# Shaping a minibinder against HypA

How does a small protein hold a surface that mixes exposed strand backbone, greasy side chains and charged loops? Backbone needs hydrogen-bond partners, hydrocarbon needs cover, and charges need either water or an opposite charge. This site on the hydrogenase maturation factor HypA, from Moorella glycerini, presents all three demands to a 92-residue minibinder.

Target sequence: MNCMHELALMQGILDVVTKNAHSYGLRRITKIKLVIGKLRAVVPDSLEFCFTTLKEDIPLIAQGELEVEIKEIEGSCRRCSHQFLVEGYRFRCPQCECTDVDIVSGSELYVDYIEGD

Starting binder: QKKKKISLNPYPYKLNPILIIESILKLLKKIAKETPNPKIKAKLEELLEKIEEKFNERVKEIKENGSNEEKDKELQREIVKAADEFDDIASQ

All structures and binding outcomes here are computed predictions, and none is an experimental measurement.

At the start, the binder's first strand pairs with the target's strand around Ile114. The following loop and helix 1 lie against the target's Val104, Ile103 and Leu39, while helix 3 faces its Phe91, Arg92 and Asp102. Every swap is in the binder, and each variant is made from, and compared with, the running best.

## Threonine in place of Ile20, alanine in place of Lys81

Problem: What follows from a hydroxyl in helix 1 and a shorter side chain in helix 3?

Solution: Computed binding goes up sharply, and both swaps carry forward. Thr20 keeps isoleucine's contact with the target's Ile103 and adds a hydrogen bond to its Ser107, plausibly suiting a spot that is part greasy and part polar. Lys81 lay against the target's Thr99 and Asp100, whereas alanine only grazes Thr99. The binder's Leu15 also gains contacts, though its Tyr13 loses a hydrogen bond. Neither swap can take sole credit.

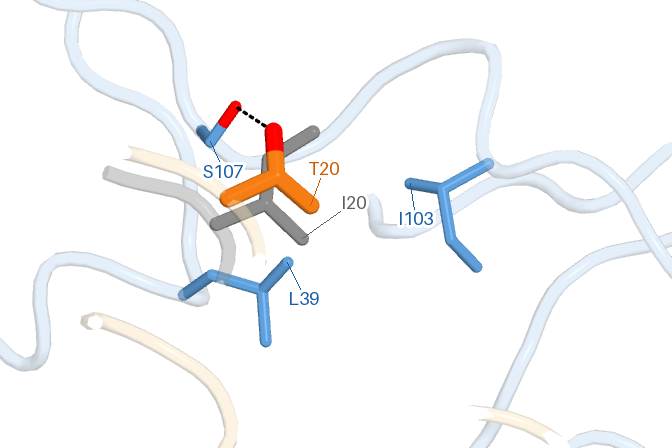
Threonine (orange) in place of Ile20 (gray), with the target's Leu39, Ile103 and Ser107 in blue. Throughout, dashed lines are the polar contacts of just the one model drawn; only those that persist from model to model count as bonds in the text.

## Arginine in place of Lys2, phenylalanine in place of Leu15, tryptophan in place of Phe86

Problem: How do larger side chains fare in two loops and helix 3?

Solution: Computed binding goes down steeply, and the complex can no longer be modelled with confidence. Leu15 had nestled against the target's Ile103, Val104, Ser105 and Glu108, while Lys2 hardly reached the target and Phe86 made no lasting contact. Added bulk may disturb the interface or the fold, but the cause is unresolved.

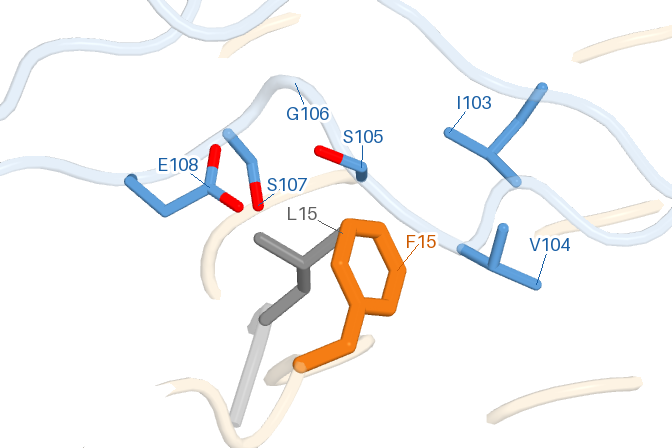
Phenylalanine in place of Leu15, with the target's stretch from Ile103 to Glu108.

## Valine in place of Ile6

Problem: What does one carbon fewer do in the first strand?

Solution: Computed binding holds level, so Ile6 stays. Valine loses contact with the target's Leu26 but keeps its Tyr24 and the backbone hydrogen bond to its Ile114. Both branched residues suit strands, which may explain the tolerance.

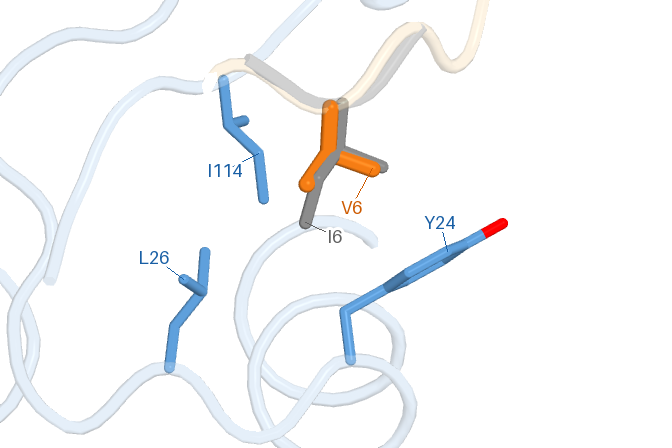
Valine in place of Ile6, with the target's Tyr24, Leu26 and Ile114.

## Arginine in place of Lys3, leucine in place of Ser23, glutamine in place of Asp84

Problem: What comes of changing the opening loop, helix 1 and helix 3 together?

Solution: Computed binding goes up, and this becomes the running best. Arg3 reaches the target's Thr30, where lysine only brushed the target's tail. Leu23 extends serine's contact with the target's Leu39 to its Arg40 and Ser107. Gln84 trades aspartate's salt bridge with the target's Arg92 for hydrogen bonds to the backbone of Phe91 and Arg92. Wider packing and an amide matched to exposed backbone could both help, despite a lost salt bridge between the binder's Asp87 and the target's Arg90.

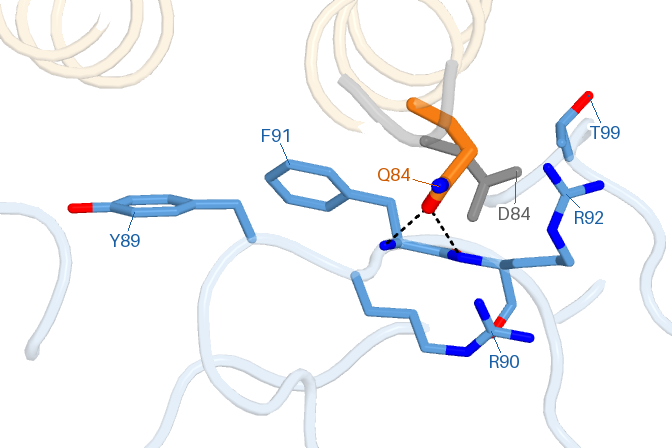
Glutamine in place of Asp84, with the target's Tyr89 to Arg92 and Thr99.

## Isoleucine in place of Leu15, valine in place of Leu23, aspartate in place of Ala81

Problem: How does the binder take new branching in the loop and helix 1, plus an acid in helix 3?

Solution: Computed binding goes down a long way. Ile15 loses the target's Ile103, and Val23 loses its Ser107. Asp81 gains a hydrogen bond to the target's Thr99, but the binder's Gln84 and Asp88 both let go of the target's Arg92. These losses may together outweigh the new bond.

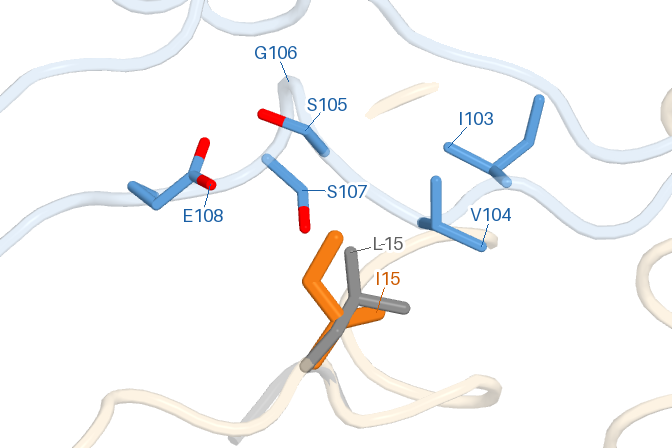
Isoleucine in place of Leu15, with the target's Ile103 to Glu108.

## Proline in place of Leu8

Problem: What does a backbone ring do just after the first strand?

Solution: Computed binding goes down. Leu8 touched the target's Asn20 and Val111 and made a backbone hydrogen bond with its Asp112. Proline holds none of these, and the binder's Asn9 also loses its bond to Asp112. With no backbone NH to donate, proline probably interrupts the strand pairing.

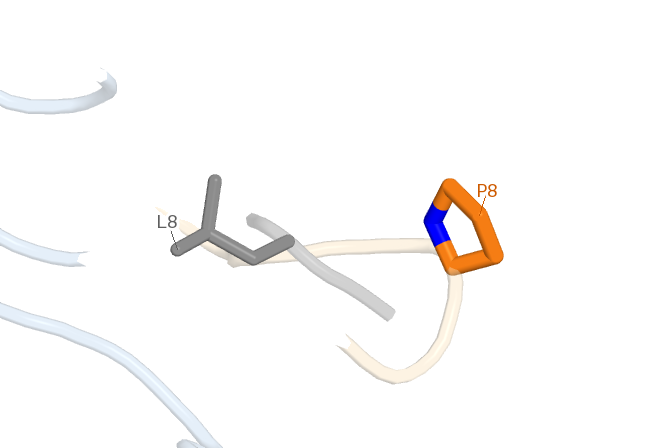
Proline in place of Leu8, with the old binder laid onto the new pose.

## Valine in place of Leu19

Problem: What happens when this helix 1 side chain shortens?

Solution: Computed binding goes up, and Val19 joins the running best. Leucine rested on the target's Arg40, which valine scarcely reaches. Nearby, the binder's Leu15 exchanges the target's Ile103 for its Glu108. Less crowding is possible, but the contacts do not clearly explain the gain.

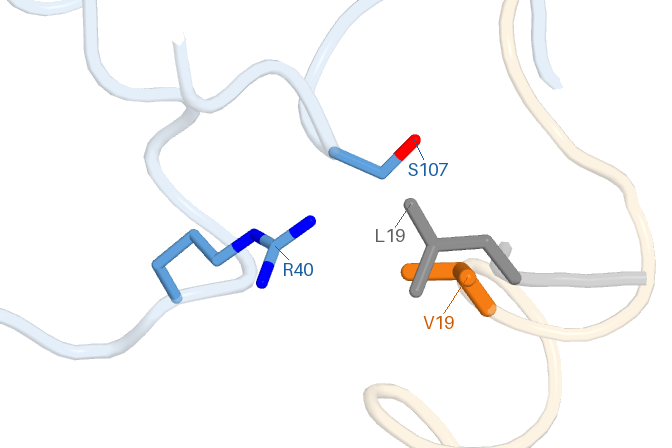
Valine in place of Leu19, with the target's Arg40 and Ser107.

## Glutamate in place of Arg3, phenylalanine in place of Leu15

Problem: How do a charge reversal and an aromatic ring fare in these loops?

Solution: Down goes computed binding. Arg3 sat near the target's like-charged Arg28. Glu3 hydrogen-bonds to the target's Thr30 but meets another like charge in its Glu115. Phe15 keeps the target's Val104 and Ser105, gaining Ile103 and losing Glu108. Either repulsion or the ring's shape could be responsible.

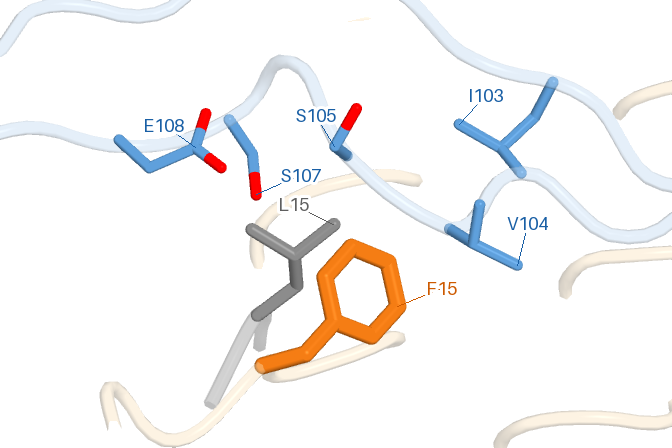
Phenylalanine in place of Leu15, with the target's Ile103, Val104, Ser105, Ser107 and Glu108.

## Phenylalanine in place of Leu15, valine in place of Ile31, tryptophan in place of Val80

Problem: What results from rings in the loop and helix 3, with a trim in helix 1?

Solution: Computed binding goes down heavily. Phe15 gains the target's Ile103 but loses its Ser105 and Glu108, while Val31 keeps isoleucine's contact with its Tyr89. Trp80 retains the target's Phe91 and Ile103 and adds a hydrogen bond to its Val101 backbone. However, the binder's Gln76 and Arg77 each lose a contact, so the large ring may displace helix 3.

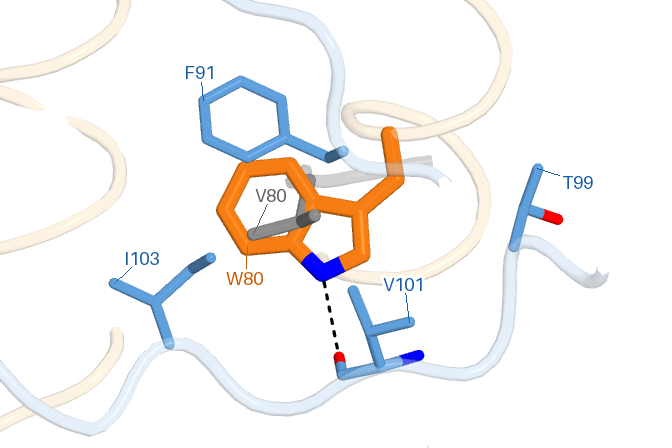
Tryptophan in place of Val80, with the target's Phe91, Thr99, Val101 and Ile103.

## Proline in place of Leu8, alongside Val19

Problem: What does this swap do in the present running best?

Solution: Again computed binding goes down. Leucine's contacts with the target's Asn20, Val111, Asp112 and Ile114 vanish. The backbone bond to the target's Gly116 passes from the binder's Lys4 to its Lys2, suggesting that the strand slips out of register.

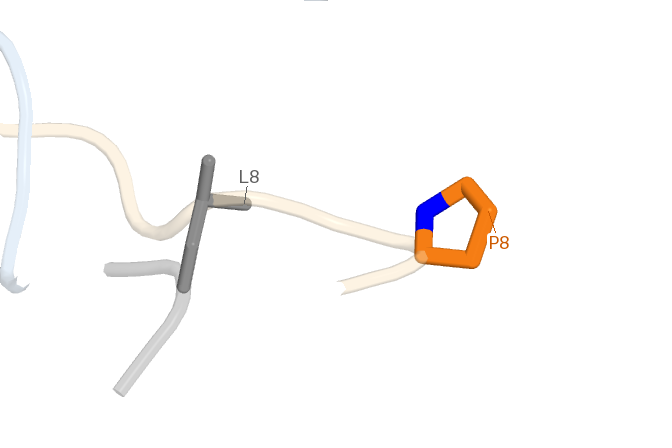
Proline in place of Leu8, with the earlier binder superimposed on the new pose.

## Arginine in place of Lys2, valine in place of Ser7

Problem: What do these swaps in the opening loop and strand change?

Solution: Computed binding is essentially unchanged, and neither is kept. Before and after, position 2 only skims the target's Gly116 and Asp117, and position 7 its Asp112 and Tyr113. Such marginal side chains seem to matter little.

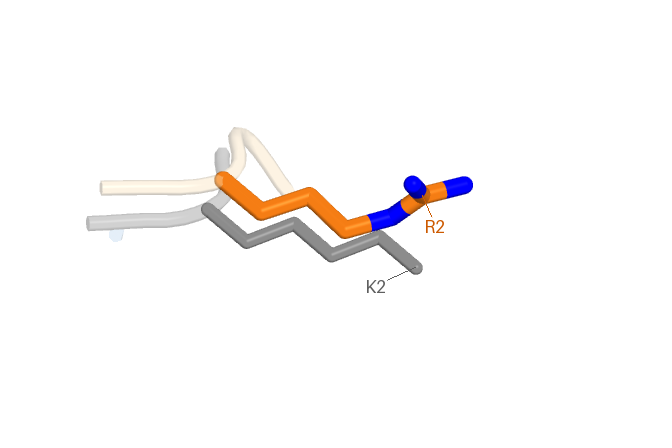
Arginine in place of Lys2, with no target residue near enough to draw.

## Aspartate in place of Arg77, glutamine in place of Ala81

Problem: How does helix 3 respond to a reversed charge and an added amide?

Solution: Computed binding goes down. Arg77 formed salt bridges with the target's Asp100 and Asp102, despite lying near its Arg78. Asp77 pairs with Arg78 but faces Asp102, probably a poor exchange. Gln81 presses more fully on the target's Thr99 than alanine does, while the binder's Gln84 loses its bond to the target's Arg92 backbone.

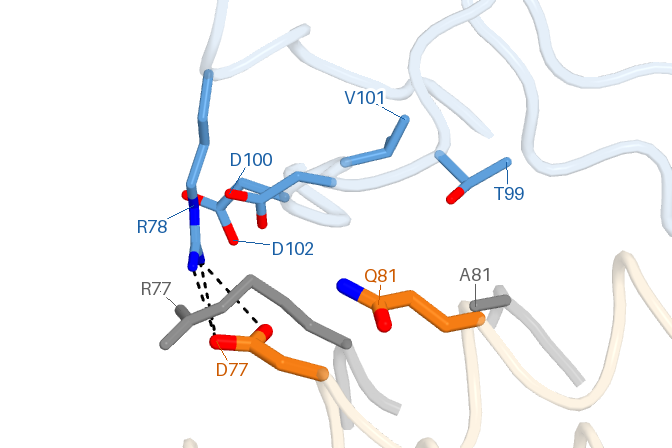
Aspartate in place of Arg77 and glutamine in place of Ala81, with the target's Arg78 and Thr99 to Asp102.

## Arginine in place of Lys5, alanine in place of Val19, glycine in place of Asp87

Problem: What follows from a different base in the strand and smaller residues in helices 1 and 3?

Solution: Computed binding stays about where it was, as does the running best. Arg5 keeps lysine's packing and adds a hydrogen bond to the target's Tyr113 and a salt bridge to its Glu115, though near its Lys31. Ala19, like valine, hardly meets the target's Arg40. Gly87 gives up the target's Tyr89 and may loosen the helix, so gains and losses could cancel.

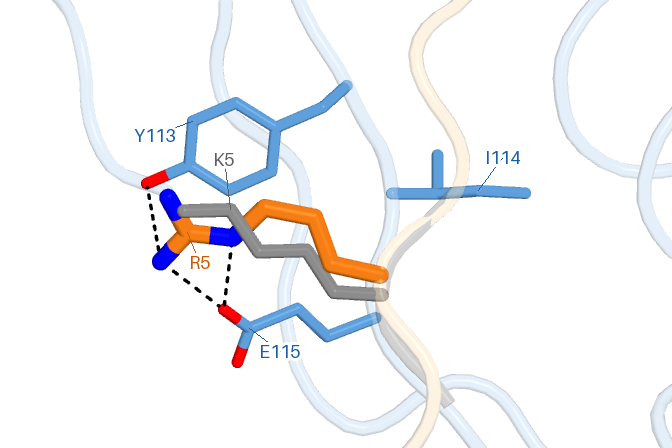
Arginine in place of Lys5, with the target's Tyr113, Ile114 and Glu115.

## Valine in place of Leu23, tyrosine in place of Ala81, tryptophan in place of Asp87

Problem: What do a shorter residue in helix 1 and two aromatics in helix 3 bring?

Solution: Computed binding goes down. Val23 keeps leucine's three target partners, and Trp87 lies on the target's Tyr89 as aspartate did. Tyr81 leans on the target's Thr99, but the binder's Gln84 loses the target's Arg92. That bond has broken with aspartate, glutamine and tyrosine at 81, suggesting crowding, although each came with other swaps.

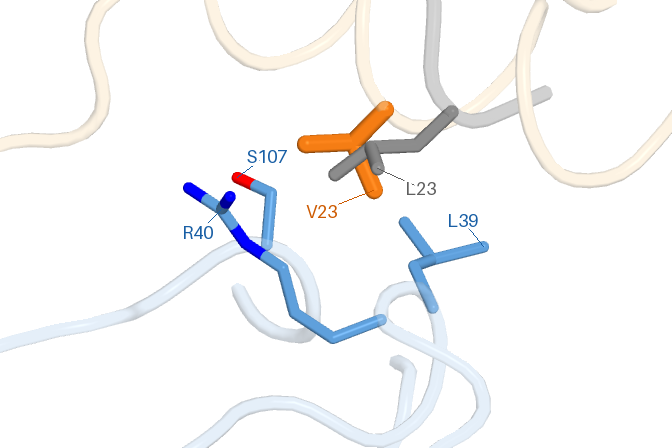
Valine in place of Leu23, with the target's Leu39, Arg40 and Ser107.

## Alanine in place of Glu46, valine in place of Asp87

Problem: What is the effect of removing acids from helices 2 and 3?

Solution: Computed binding goes up, and both swaps carry forward. Position 46 has no lasting target contact in either form, and Val87 touches the target's Tyr89 more lightly than aspartate did. The contacts leave this gain unexplained.

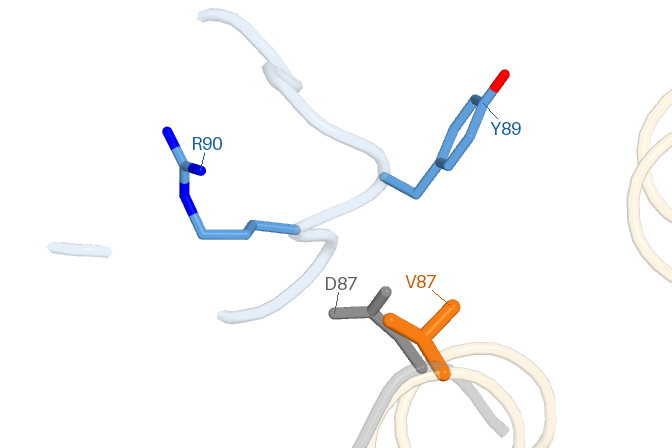
Valine in place of Asp87, with the target's Tyr89 and Arg90.

## Serine in place of Gln1, histidine in place of Leu8

Problem: How do these polar residues fare on either side of the first strand?

Solution: Computed binding goes down. Ser1 touches the target's Gly116, where glutamine touched Asp117. His8 only grazes the target's Asn20, losing leucine's packing on Val111 and Ile114 and the backbone bond to Asp112. The strand appears to slip as it did with proline, perhaps for want of a greasy anchor.

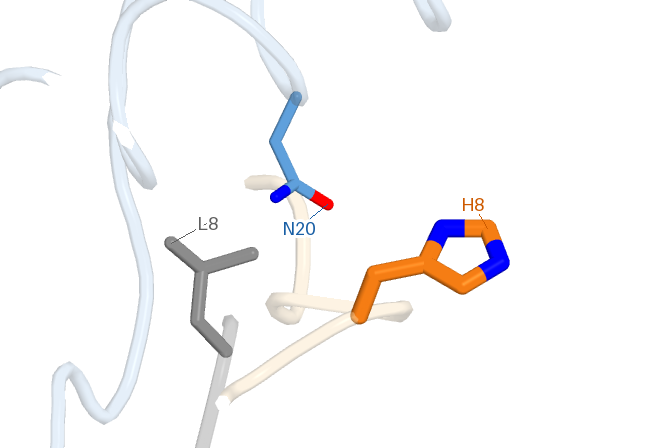
Histidine in place of Leu8, with the target's Asn20 and the old binder laid onto the new pose.

## Phenylalanine in place of Leu8, leucine in place of Ala83

Problem: What do larger hydrophobic residues do after the strand and in helix 3?

Solution: Computed binding goes down here too. Phe8 keeps all of leucine's contacts and adds the target's Val16, while Leu83 rests on the target's Phe91 as alanine did. The contacts offer no explanation, though either residue might fit too tightly.

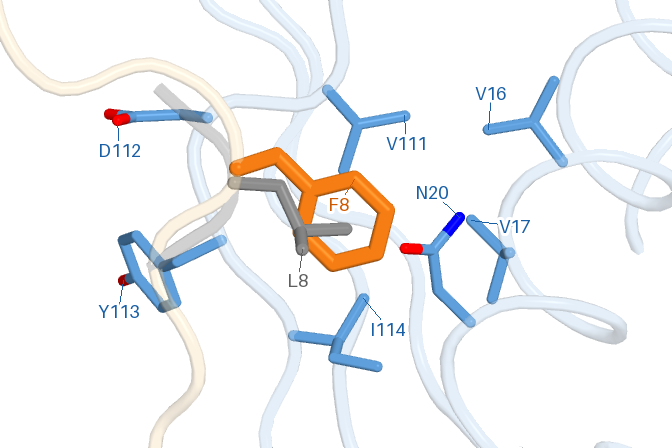
Phenylalanine in place of Leu8, with the target's Val16, Val17, Asn20 and Val111 to Ile114.

## The resulting design

The overall best carries Arg3, Val19, Thr20, Leu23, Ala46, Ala81, Gln84 and Val87. Its computed binding is far above that of the start, and its interface is predicted with confidence.

Final binder: QKRKKISLNPYPYKLNPIVTIELILKLLKKIAKETPNPKIKAKLEALLEKIEEKFNERVKEIKENGSNEEKDKELQREIVAAAQEFVDIASQ

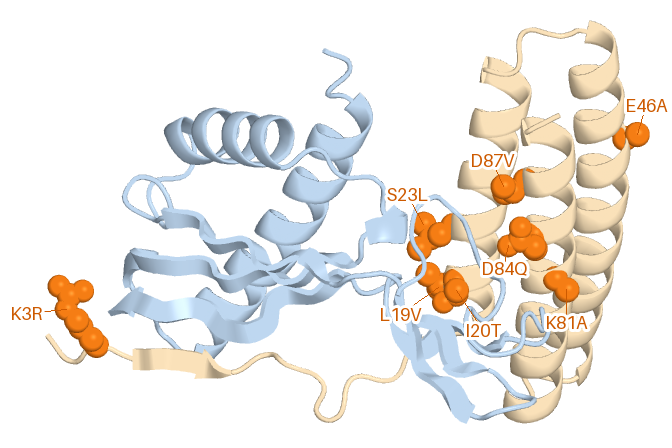
The final complex, with the target pale blue, the binder pale orange and side chains that differ from the start as orange spheres.

## What this target wants from a binder

The predictions favor an unbroken strand, with binder positions 4, 6, 8 and 9 bonding to the backbone of the target's Gly116, Ile114 and Asp112. Position 6 accepts isoleucine or valine. Position 8 does best with leucine, and proline there is the clearest thing to avoid.

In the middle of the site, they favor the binder's Leu15 against the target's Val104, Thr20 bridging its Ile103 and Ser107, and Leu23 over its Leu39 and Arg40. Valine is preferred to leucine at binder position 19.

On helix 3, they favor Arg77 facing the target's Asp100 and Asp102, compact Val80 and Ala83 against its Phe91, and Gln84 and Asp88 holding its Arg92, with a small alanine at 81. Phenylalanine at binder position 15, added bulk at 80, 81 or 83, and an acid at 77 appear only in variants with lower computed binding. Most of these preferences come from combined swaps, so they are less certain than the findings at positions 6, 8 and 19.